Q: What is the target?
A: It is a protein with a thioredoxin-like fold from an unclassified gammaproteobacterium, and the sequence shown may be one domain of it. Thioredoxin-like folds often carry a pair of nearby cysteines, as this one does. The binder is a 93-residue miniprotein.
Target sequence: MHIRFVKKIKADGNPCRKCIEVEQRLKDAGLLSRIDQIVIADETDLQSEGMRLAREYKVETAPFFIVENDAGETMVYTIFLKFLKEVLQPELTQKHHVSS
Starting binder: SPNFFLRLFSEDDRRLAIMAINLLLDNYEVVRRYYERARREFGLSEREYRRYFRAFFKREFPDEFRGLSREERERLLSIMTEDAMDMLFQEPF

Predicted starting complex, target first:
Amino acid sequence: MHIRFVKKIKADGNPCRKCIEVEQRLKDAGLLSRIDQIVIADETDLQSEGMRLAREYKVETAPFFIVENDAGETMVYTIFLKFLKEVLQPELTQKHHVSS
Amino acid sequence: SPNFFLRLFSEDDRRLAIMAINLLLDNYEVVRRYYERARREFGLSEREYRRYFRAFFKREFPDEFRGLSREERERLLSIMTEDAMDMLFQEPF
């Protein structure tokens, strides 16, 4: 399993507010080490890797997560709680989901 | 261990936090619709959103709240309200 965390950097050089909040929640929960790569979406550089990924996966909001399993299947998560439950803490789910 | 996100809470808090996540995600569309309606109709401030969601959660999930002590109910409402704000509030590119 390979997890990319895509963070938006605003024109003023600071991460977006939601990006800061989500990263802090991961850190406080001791889950930041589960992220294999942090990718930067620089809003002033449409060729930055994060901006290219947002266009490729048609993601309209930041931050988001790209999860690739060992079978090569890719899942994109824009809702942190859904990412947390389905990917990081699968014991929270009791029903059908794609990544189990 | 059931959830690293919950490891700083008591065992009772962990149960309430798991309940909150499951209720919100299992009922995402209902919660999202109420959020969108409130935003469209009232243009709510963050404080108003918090009050709106607390009243909504008590009305929508009465069985889950019925067996809880006052302290547990307030804790569950607090957790659900913060998780709902995180779930619904998105930052566009």

Q: Where does the binder sit, and how is success judged?
A: The starting binder touches two neighboring areas. Its helices 1 and 3 lie against target helices that include Arg25, Leu81 and Lys85. Its C-terminal tail, Phe89 to Phe93, runs past the target's Arg17 and Lys18 to a largely apolar pocket containing Ala41, Met51, Ala54 and Phe64. Both the structures and the outcomes are computed, the outcomes from predicted interfaces; nothing is measured, and real binding is unknown. The starting binder is the first current lead.

Q: Trial 1 makes two edits to the current lead, Leu8 to Val in the N-terminal loop and Gln90 to Arg in the tail. What is the effect?
A: The predicted effect is strongly negative, so the lead stays. Leu8 has only a marginal contact with the target's Asp28, while the Gln90 side chain hydrogen-bonds to Thr61. The model cannot place the edited binder reliably, so new contacts cannot be read. Arginine's extra size and charge may suit the spot by Thr61 poorly, but the edits are not separated.

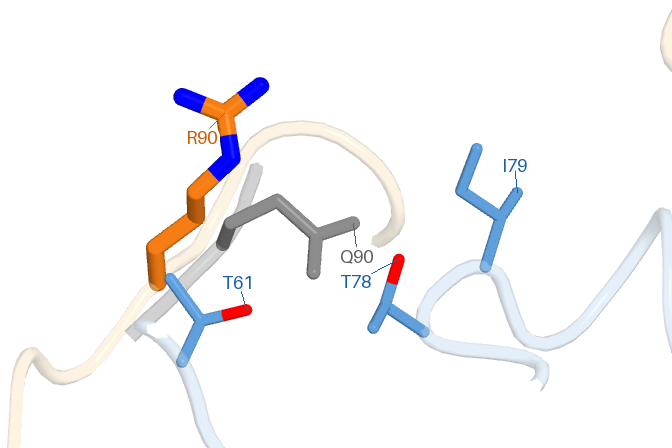
Close-up of Gln90 to Arg, with the old side chain gray, the new one orange and the target's Thr61, Thr78 and Ile79 blue. In every panel, a dashed line is a polar contact in that particular model; the text counts only contacts that most of the models share.

Q: Trial 2 stays in the tail, with Glu91 to Gln and Pro92 to Thr. How does it compare?
A: Predicted affinity is far lower, and the current lead is kept. In the lead, the Glu91 side chain hydrogen-bonds to the backbone of the target's Arg17 and Lys18, and Pro92's backbone hydrogen-bonds to Lys8. No dependable pose emerges for the pair. One likely factor is the loss of Glu91's negative charge beside two basic residues, though Pro92 changes too.

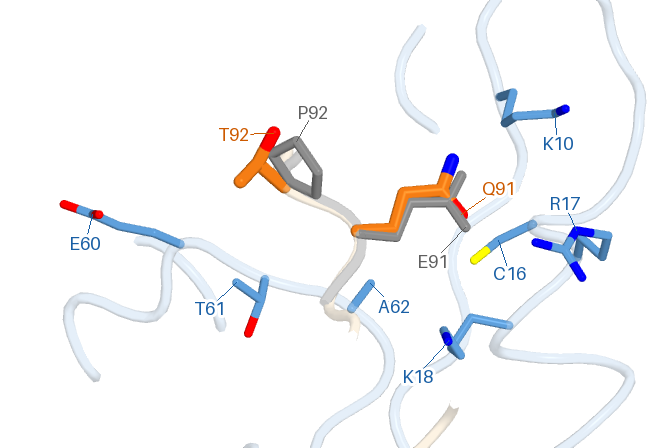
Close-up of Glu91 to Gln and Pro92 to Thr, with the target's Lys10, Cys16, Arg17, Lys18, Glu60, Thr61 and Ala62.

Q: Trial 3 combines Leu25 to Glu in helix 1 with Gln90 to Thr in the tail. Does the lead change?
A: No; the predicted effect is negative, and large. Leu25 rests on the target's Leu81, Lys82 and Lys85, and Gln90 reaches Thr61. The edited complex has no reliable placement. Glutamate gives up leucine's apolar contact with Leu81, which may hurt even with lysines nearby, but threonine at 90 could equally contribute.

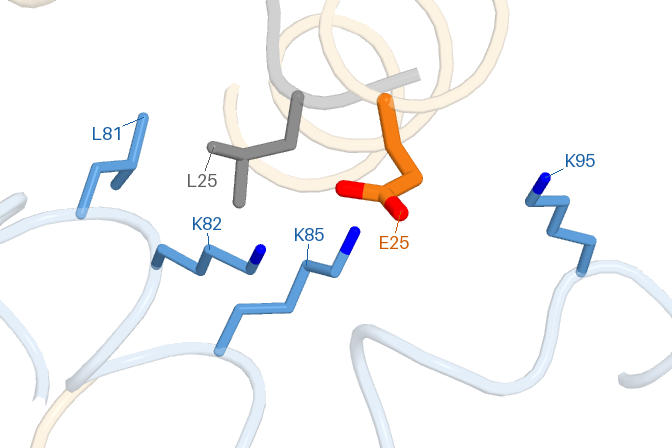
Close-up of Leu25 to Glu, with the target's Leu81, Lys82, Lys85 and Lys95.

Q: Trial 4 pairs Phe4 to Val in the N-terminal loop with Tyr28 to Glu in helix 1. What follows?
A: Predicted affinity drops a long way, and the lead is unchanged. Phe4 sits against the target's Leu31, and Tyr28 against Ile79. The model is too unsure of the new complex to show what replaces them. A charged glutamate facing apolar Ile79 is a plausible problem; the smaller valine cannot be judged separately here.

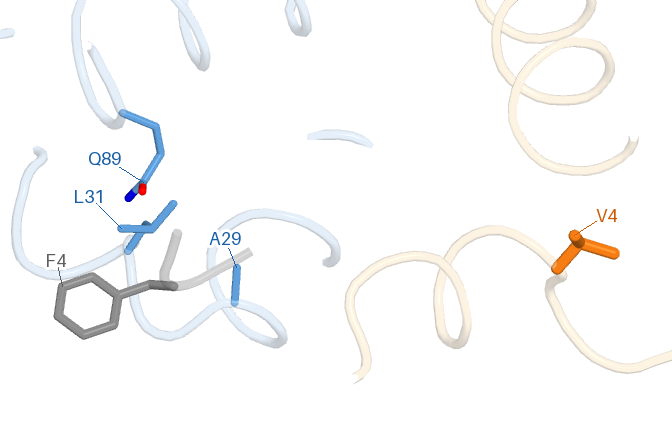
Close-up of Phe4 to Val, the variant laid onto the earlier design's pose, with the target's Ala29, Leu31 and Gln89.

Q: Trial 5 changes Phe5 to Leu near the N-terminus and Phe93 to Arg at the very end of the tail. What is the outcome?
A: A strongly negative predicted effect, with nothing carried forward. Phe5 touches the target's Leu84, whereas Phe93 fills the pocket formed by residues including Ala41, Met51, Ala54 and Phe64. The variant's pose is not trustworthy. A charged arginine probably fits that apolar pocket badly, though Phe5 to Leu is not ruled out.

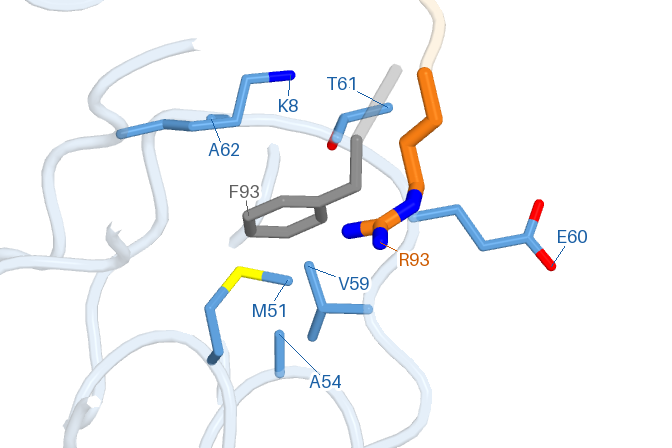
Close-up of Phe93 to Arg, with the target's Lys8, Met51, Ala54, Val59, Glu60, Thr61 and Ala62.

Q: Trial 6 makes Leu8 to Val again, now with Asp86 to Phe in helix 3. How does this pair fare?
A: The predicted effect is positive, and both edits enter the current lead. Asp86 forms a salt bridge with the target's Arg25 but lies close to the like-charged Glu21. Phe86 keeps the backbone hydrogen bond to Lys18 and spreads over Lys18, Glu21, Val22, Arg25 and Phe80. Removing the repulsion and adding apolar contact may outweigh the lost salt bridge. Val8 has no steady contact, and the edits are not tested apart.

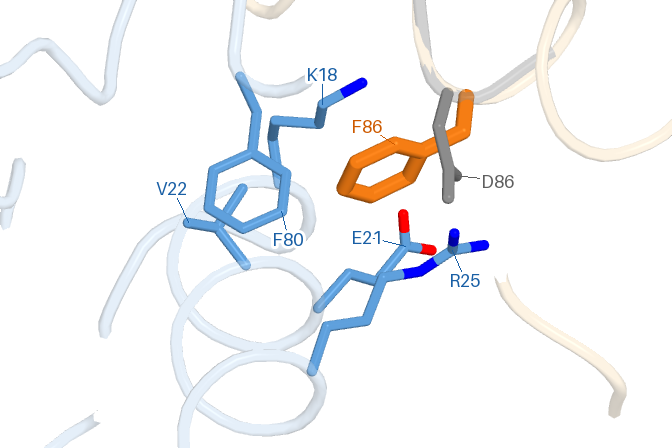
Close-up of Asp86 to Phe, with the target's Lys18, Glu21, Val22, Arg25 and Phe80.

Q: Trial 7 starts from that lead and tries Tyr28 to Ile in helix 1 with Pro92 to His in the tail. What does the prediction say?
A: Predicted affinity is much lower, so the lead stands. Tyr28 meets the target's Ile79, and Pro92's backbone bonds to Lys8; neither contact can be followed into the variant, whose pose is uncertain. Isoleucine is still apolar but lacks tyrosine's aromatic ring, which may matter. The histidine may be responsible instead.

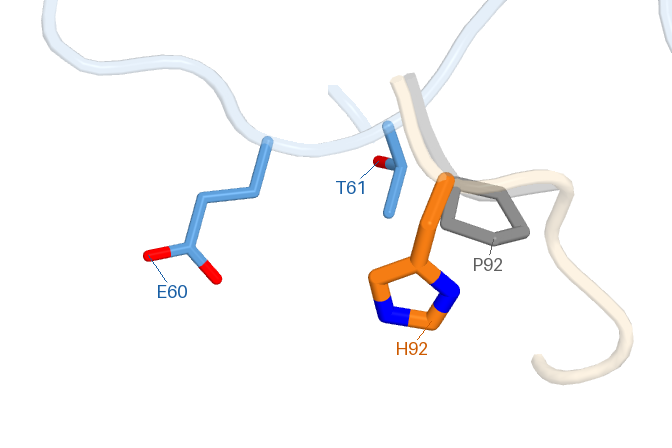
Close-up of Pro92 to His, with the target's Glu60 and Thr61.

Q: Trial 8 edits two tail residues, Phe89 to Leu and Glu91 to Ala. Is the result carried forward?
A: It is not: the predicted effect is strongly negative. Phe89 contributes a backbone hydrogen bond to the target's Lys18, and Glu91 contacts Cys16, Arg17, Lys18 and Ala62. The model settles on no convincing arrangement. Alanine, like the glutamine of trial 2, lacks the negative charge near Arg17 and Lys18, a shared feature that may explain both results, although each came with a second edit.

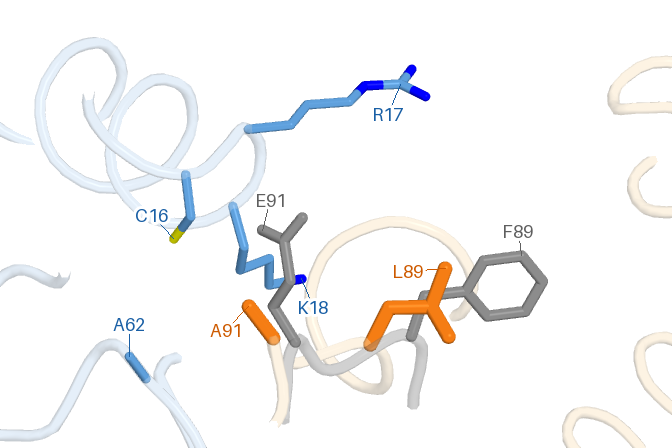
Close-up of Glu91 to Ala and Phe89 to Leu, with the target's Cys16, Arg17, Lys18 and Ala62.

Q: Trial 9 alters two aromatic residues, Phe86 to Ala in helix 3 and Phe93 to Tyr in the tail. What happens?
A: Predicted affinity falls sharply, and the current lead remains. Phe86 covers Val22, Arg25 and Phe80 on the target, while Phe93 occupies the tail pocket. No reliable pose is available for comparison. Alanine offers far less surface than phenylalanine, and tyrosine adds a polar hydroxyl; either could be the cause.

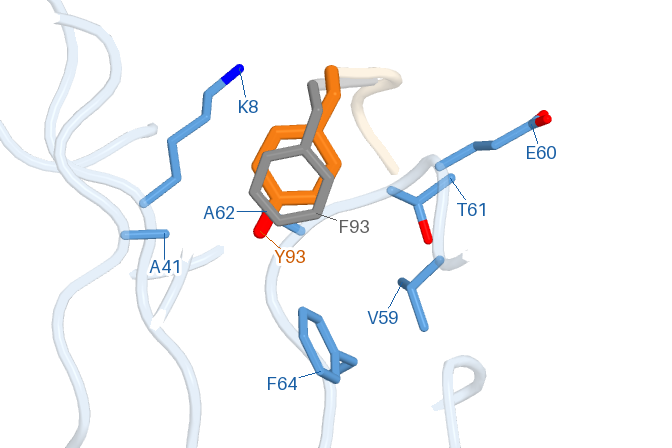
Close-up of Phe93 to Tyr, with the target's Lys8, Ala41, Val59, Glu60, Thr61, Ala62 and Phe64.

Q: Trial 10 repeats Phe4 to Val with Tyr28 to Glu, this time on the newer lead. Does the background matter?
A: Not visibly: the predicted effect is again strongly negative, and the lead is retained. Phe4 now has no steady target contact, while Tyr28 still touches Ile79. The variant again lacks a dependable pose. With little at position 4 to lose, the charge placed near Ile79 looks the likelier culprit, but this pair alone does not prove it.

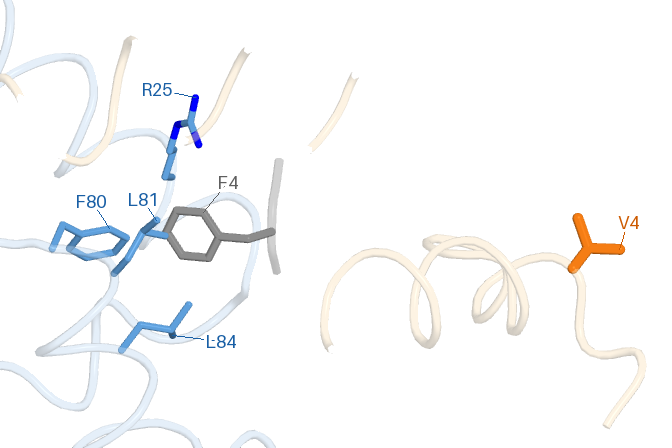
Close-up of Phe4 to Val, the variant laid onto the earlier design's pose, with the target's Arg25, Phe80, Leu81 and Leu84.

Q: Trial 11 tries Leu25 to Met in helix 1 and Phe86 to Tyr in helix 3. How do these closer substitutions do?
A: Predicted affinity is far lower, so neither is kept. Leu25 touches Leu81, Lys82 and Lys85, and Phe86 contacts a patch including Val22 and Phe80. The new contacts are unknown, as the placement is unreliable. Tyrosine's hydroxyl may be unwelcome at this partly apolar patch; methionine is apolar like leucine, so its share is unclear.

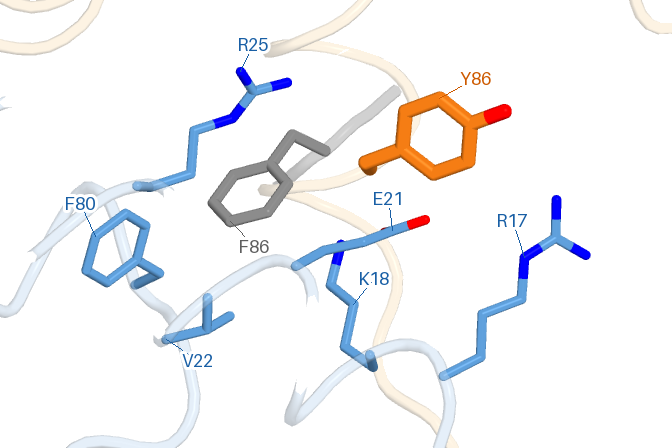
Close-up of Phe86 to Tyr, with the target's Arg17, Lys18, Glu21, Val22, Arg25 and Phe80.

Q: Trial 12 changes Arg15 to Asp in helix 1 and Glu46 to Gln in helix 2. What is the effect?
A: The predicted effect is essentially neutral, and the current lead is kept. Arg15 has no steady contact before or after, and Glu46 loses only a marginal one with the target's Arg17. The pose shifts: Leu24 gains Leu81 and Tyr28 gains Lys82, while Leu25 loses Lys82. Residues so far from the target probably have little direct influence.

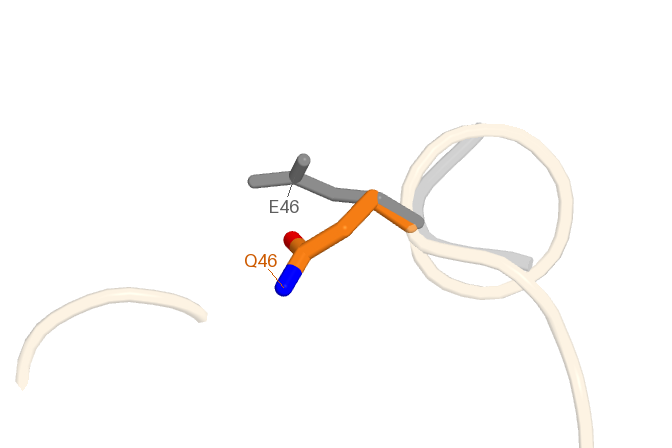
Close-up of Glu46 to Gln, the old binder laid onto the new pose, with no target residue close enough to be drawn.

Q: Trial 13 puts two edits in helix 3, Phe86 to Tyr and Met87 to Ala. Where does it land?
A: The predicted effect is negative, though less severely than in trial 11, and the lead stays. This pose can be read. Tyr86 touches only Glu21 and Arg25, losing Val22, Phe80 and the backbone hydrogen bond to Lys18. Ala87 gives up Ile79 but gains Phe80 and a backbone bond with Leu81. The reduced apolar contact at 86 may explain the drop, though Met87 changes as well.

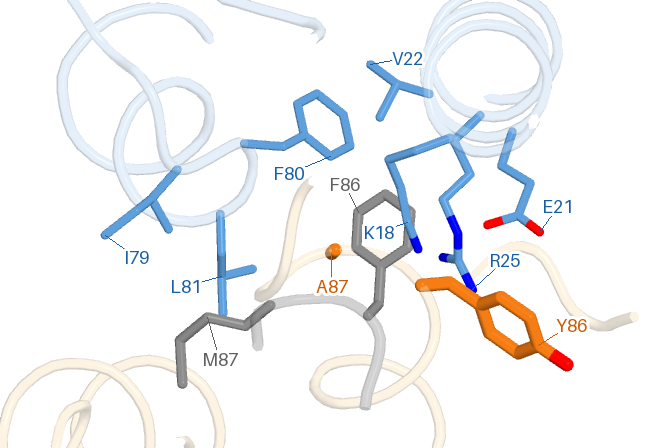
Close-up of Phe86 to Tyr and Met87 to Ala, with the target's Lys18, Glu21, Val22, Arg25, Ile79, Phe80 and Leu81.

Q: Trial 14 brings back Phe4 to Val, now with Glu46 to Asp in helix 2. What is the outcome?
A: Predicted affinity is far higher, and both edits join the current lead. Val4 rests on the target's Ala29, where Phe4 had no steady contact; Asp46 touches nothing. The pose shifts, so Leu24 gains Leu81 and Leu25 gains Leu84, while Tyr28 loses Ile79. A small apolar valine suits small Ala29, but that hardly accounts for so large a gain.

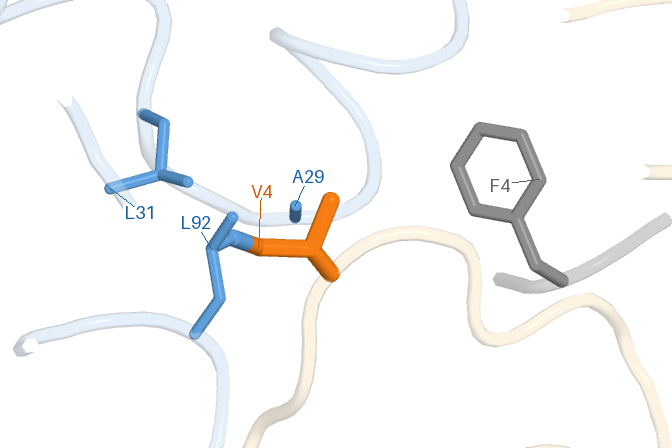
Close-up of Phe4 to Val, the old binder laid onto the new pose, with the target's Ala29, Leu31 and Leu92.

Q: Trial 15 makes three edits, Pro2 to Tyr in the N-terminal loop, and Glu71 to Arg and Asp83 to Gln in helix 3. How does it compare?
A: The predicted effect is positive, and all three are carried forward. Positions 2 and 71 have no steady contact before or after. Gln83 gives up Asp83's salt bridge with the target's Arg25, yet in the shifted pose Val4 reaches Asp28, Phe5's backbone bonds to Arg25 and Leu6 meets Leu84. These gains may compensate; which edit brings them is unknown.

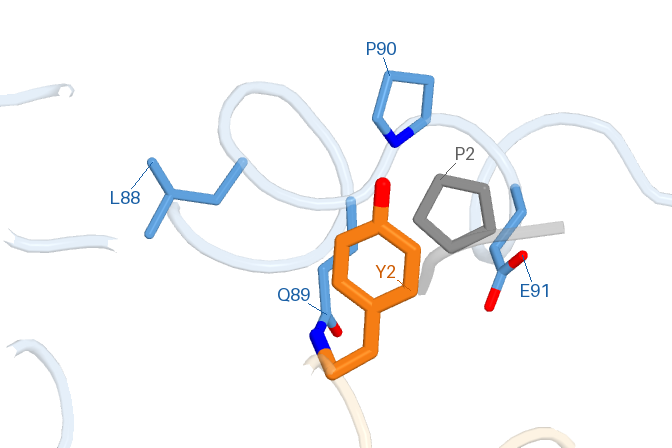
Close-up of Pro2 to Tyr, the old binder laid onto the new pose, with the target's Leu88, Gln89, Pro90 and Glu91.

Q: Trial 16 edits Ala38 to Leu in helix 1 and Gly43 to Arg in the following loop. What changes?
A: Predicted affinity is higher, and both edits enter the lead. Neither position has a steady target contact before or after, and the only listed difference is that Ile21 loses Leu81. The contacts do not explain the improvement.

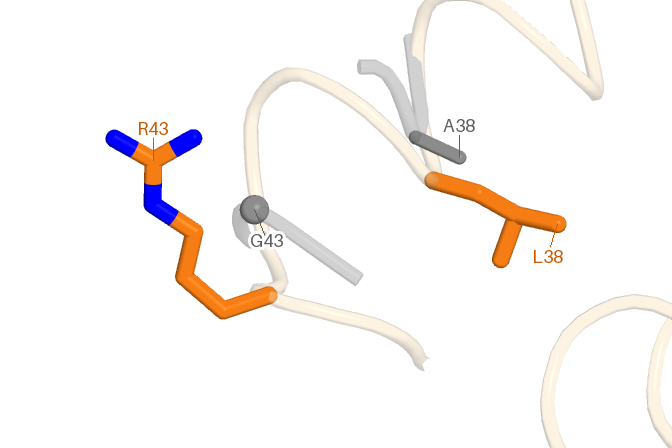
Close-up of Ala38 to Leu and Gly43 to Arg, with no target residue close enough to be drawn.

Q: Trial 17 tries Arg15 to Lys in helix 1 with Phe86 to Leu in helix 3. Is the lead replaced?
A: No, the predicted effect is strongly negative. Position 15 remains without steady contact. Leu86 keeps the backbone bond to Lys18 but touches only Arg25 and Phe80, losing Glu21, Val22 and Leu81. Leucine is apolar but smaller than phenylalanine and not aromatic, which may be why it covers less.

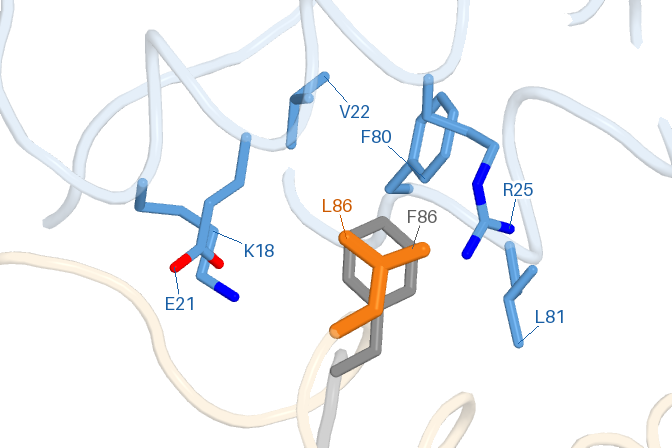
Close-up of Phe86 to Leu, with the target's Lys18, Glu21, Val22, Arg25, Phe80 and Leu81.

Q: Which design finishes best?
A: The lead from trial 16 does, with predicted affinity far higher than the starting binder's and a confidently modeled interface.
Final binder: SYNVFLRVFSEDDRRLAIMAINLLLDNYEVVRRYYERLRREFRLSDREYRRYFRAFFKREFPDEFRGLSRRERERLLSIMTEQAMFMLFQEPF

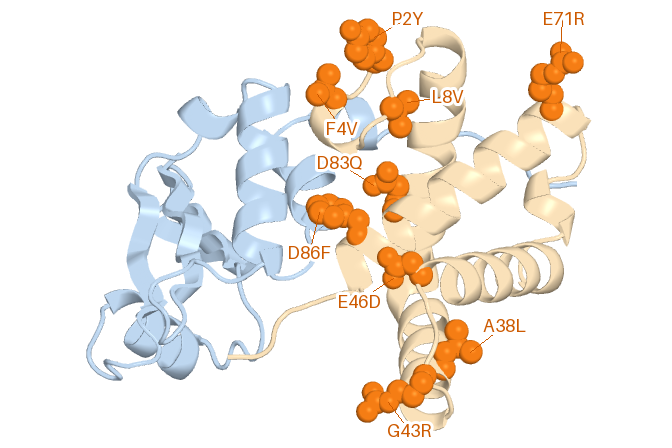
The whole final complex, target pale blue and binder pale orange, with side chains that differ from the start shown as orange spheres.

Q: What does this target want from a binder?
A: The predictions favor an intact tail: Gln90 at Thr61, a negative Glu91 beside Arg17 and Lys18, Pro92 at Lys8, and an apolar, aromatic Phe93 in the pocket. Every edit tried at these four positions scores far worse, but always with a partner, so the individual blame is uncertain. At position 86, a full phenylalanine over Val22, Arg25 and Phe80 is favored; aspartate, alanine, tyrosine and leucine all fare worse in their combinations.

In helix 1, the predictions favor keeping Leu25 against Leu81 and Tyr28 near Ile79. Glutamate at 28 looks especially risky, since Phe4 to Val does well once paired with a different edit. At the N-terminal loop, a small apolar Val4 near Asp28 and Ala29 is compatible with the best result, and the salt bridge from position 83 appears dispensable. Edits away from the interface can accompany gains, but the contacts do not show why.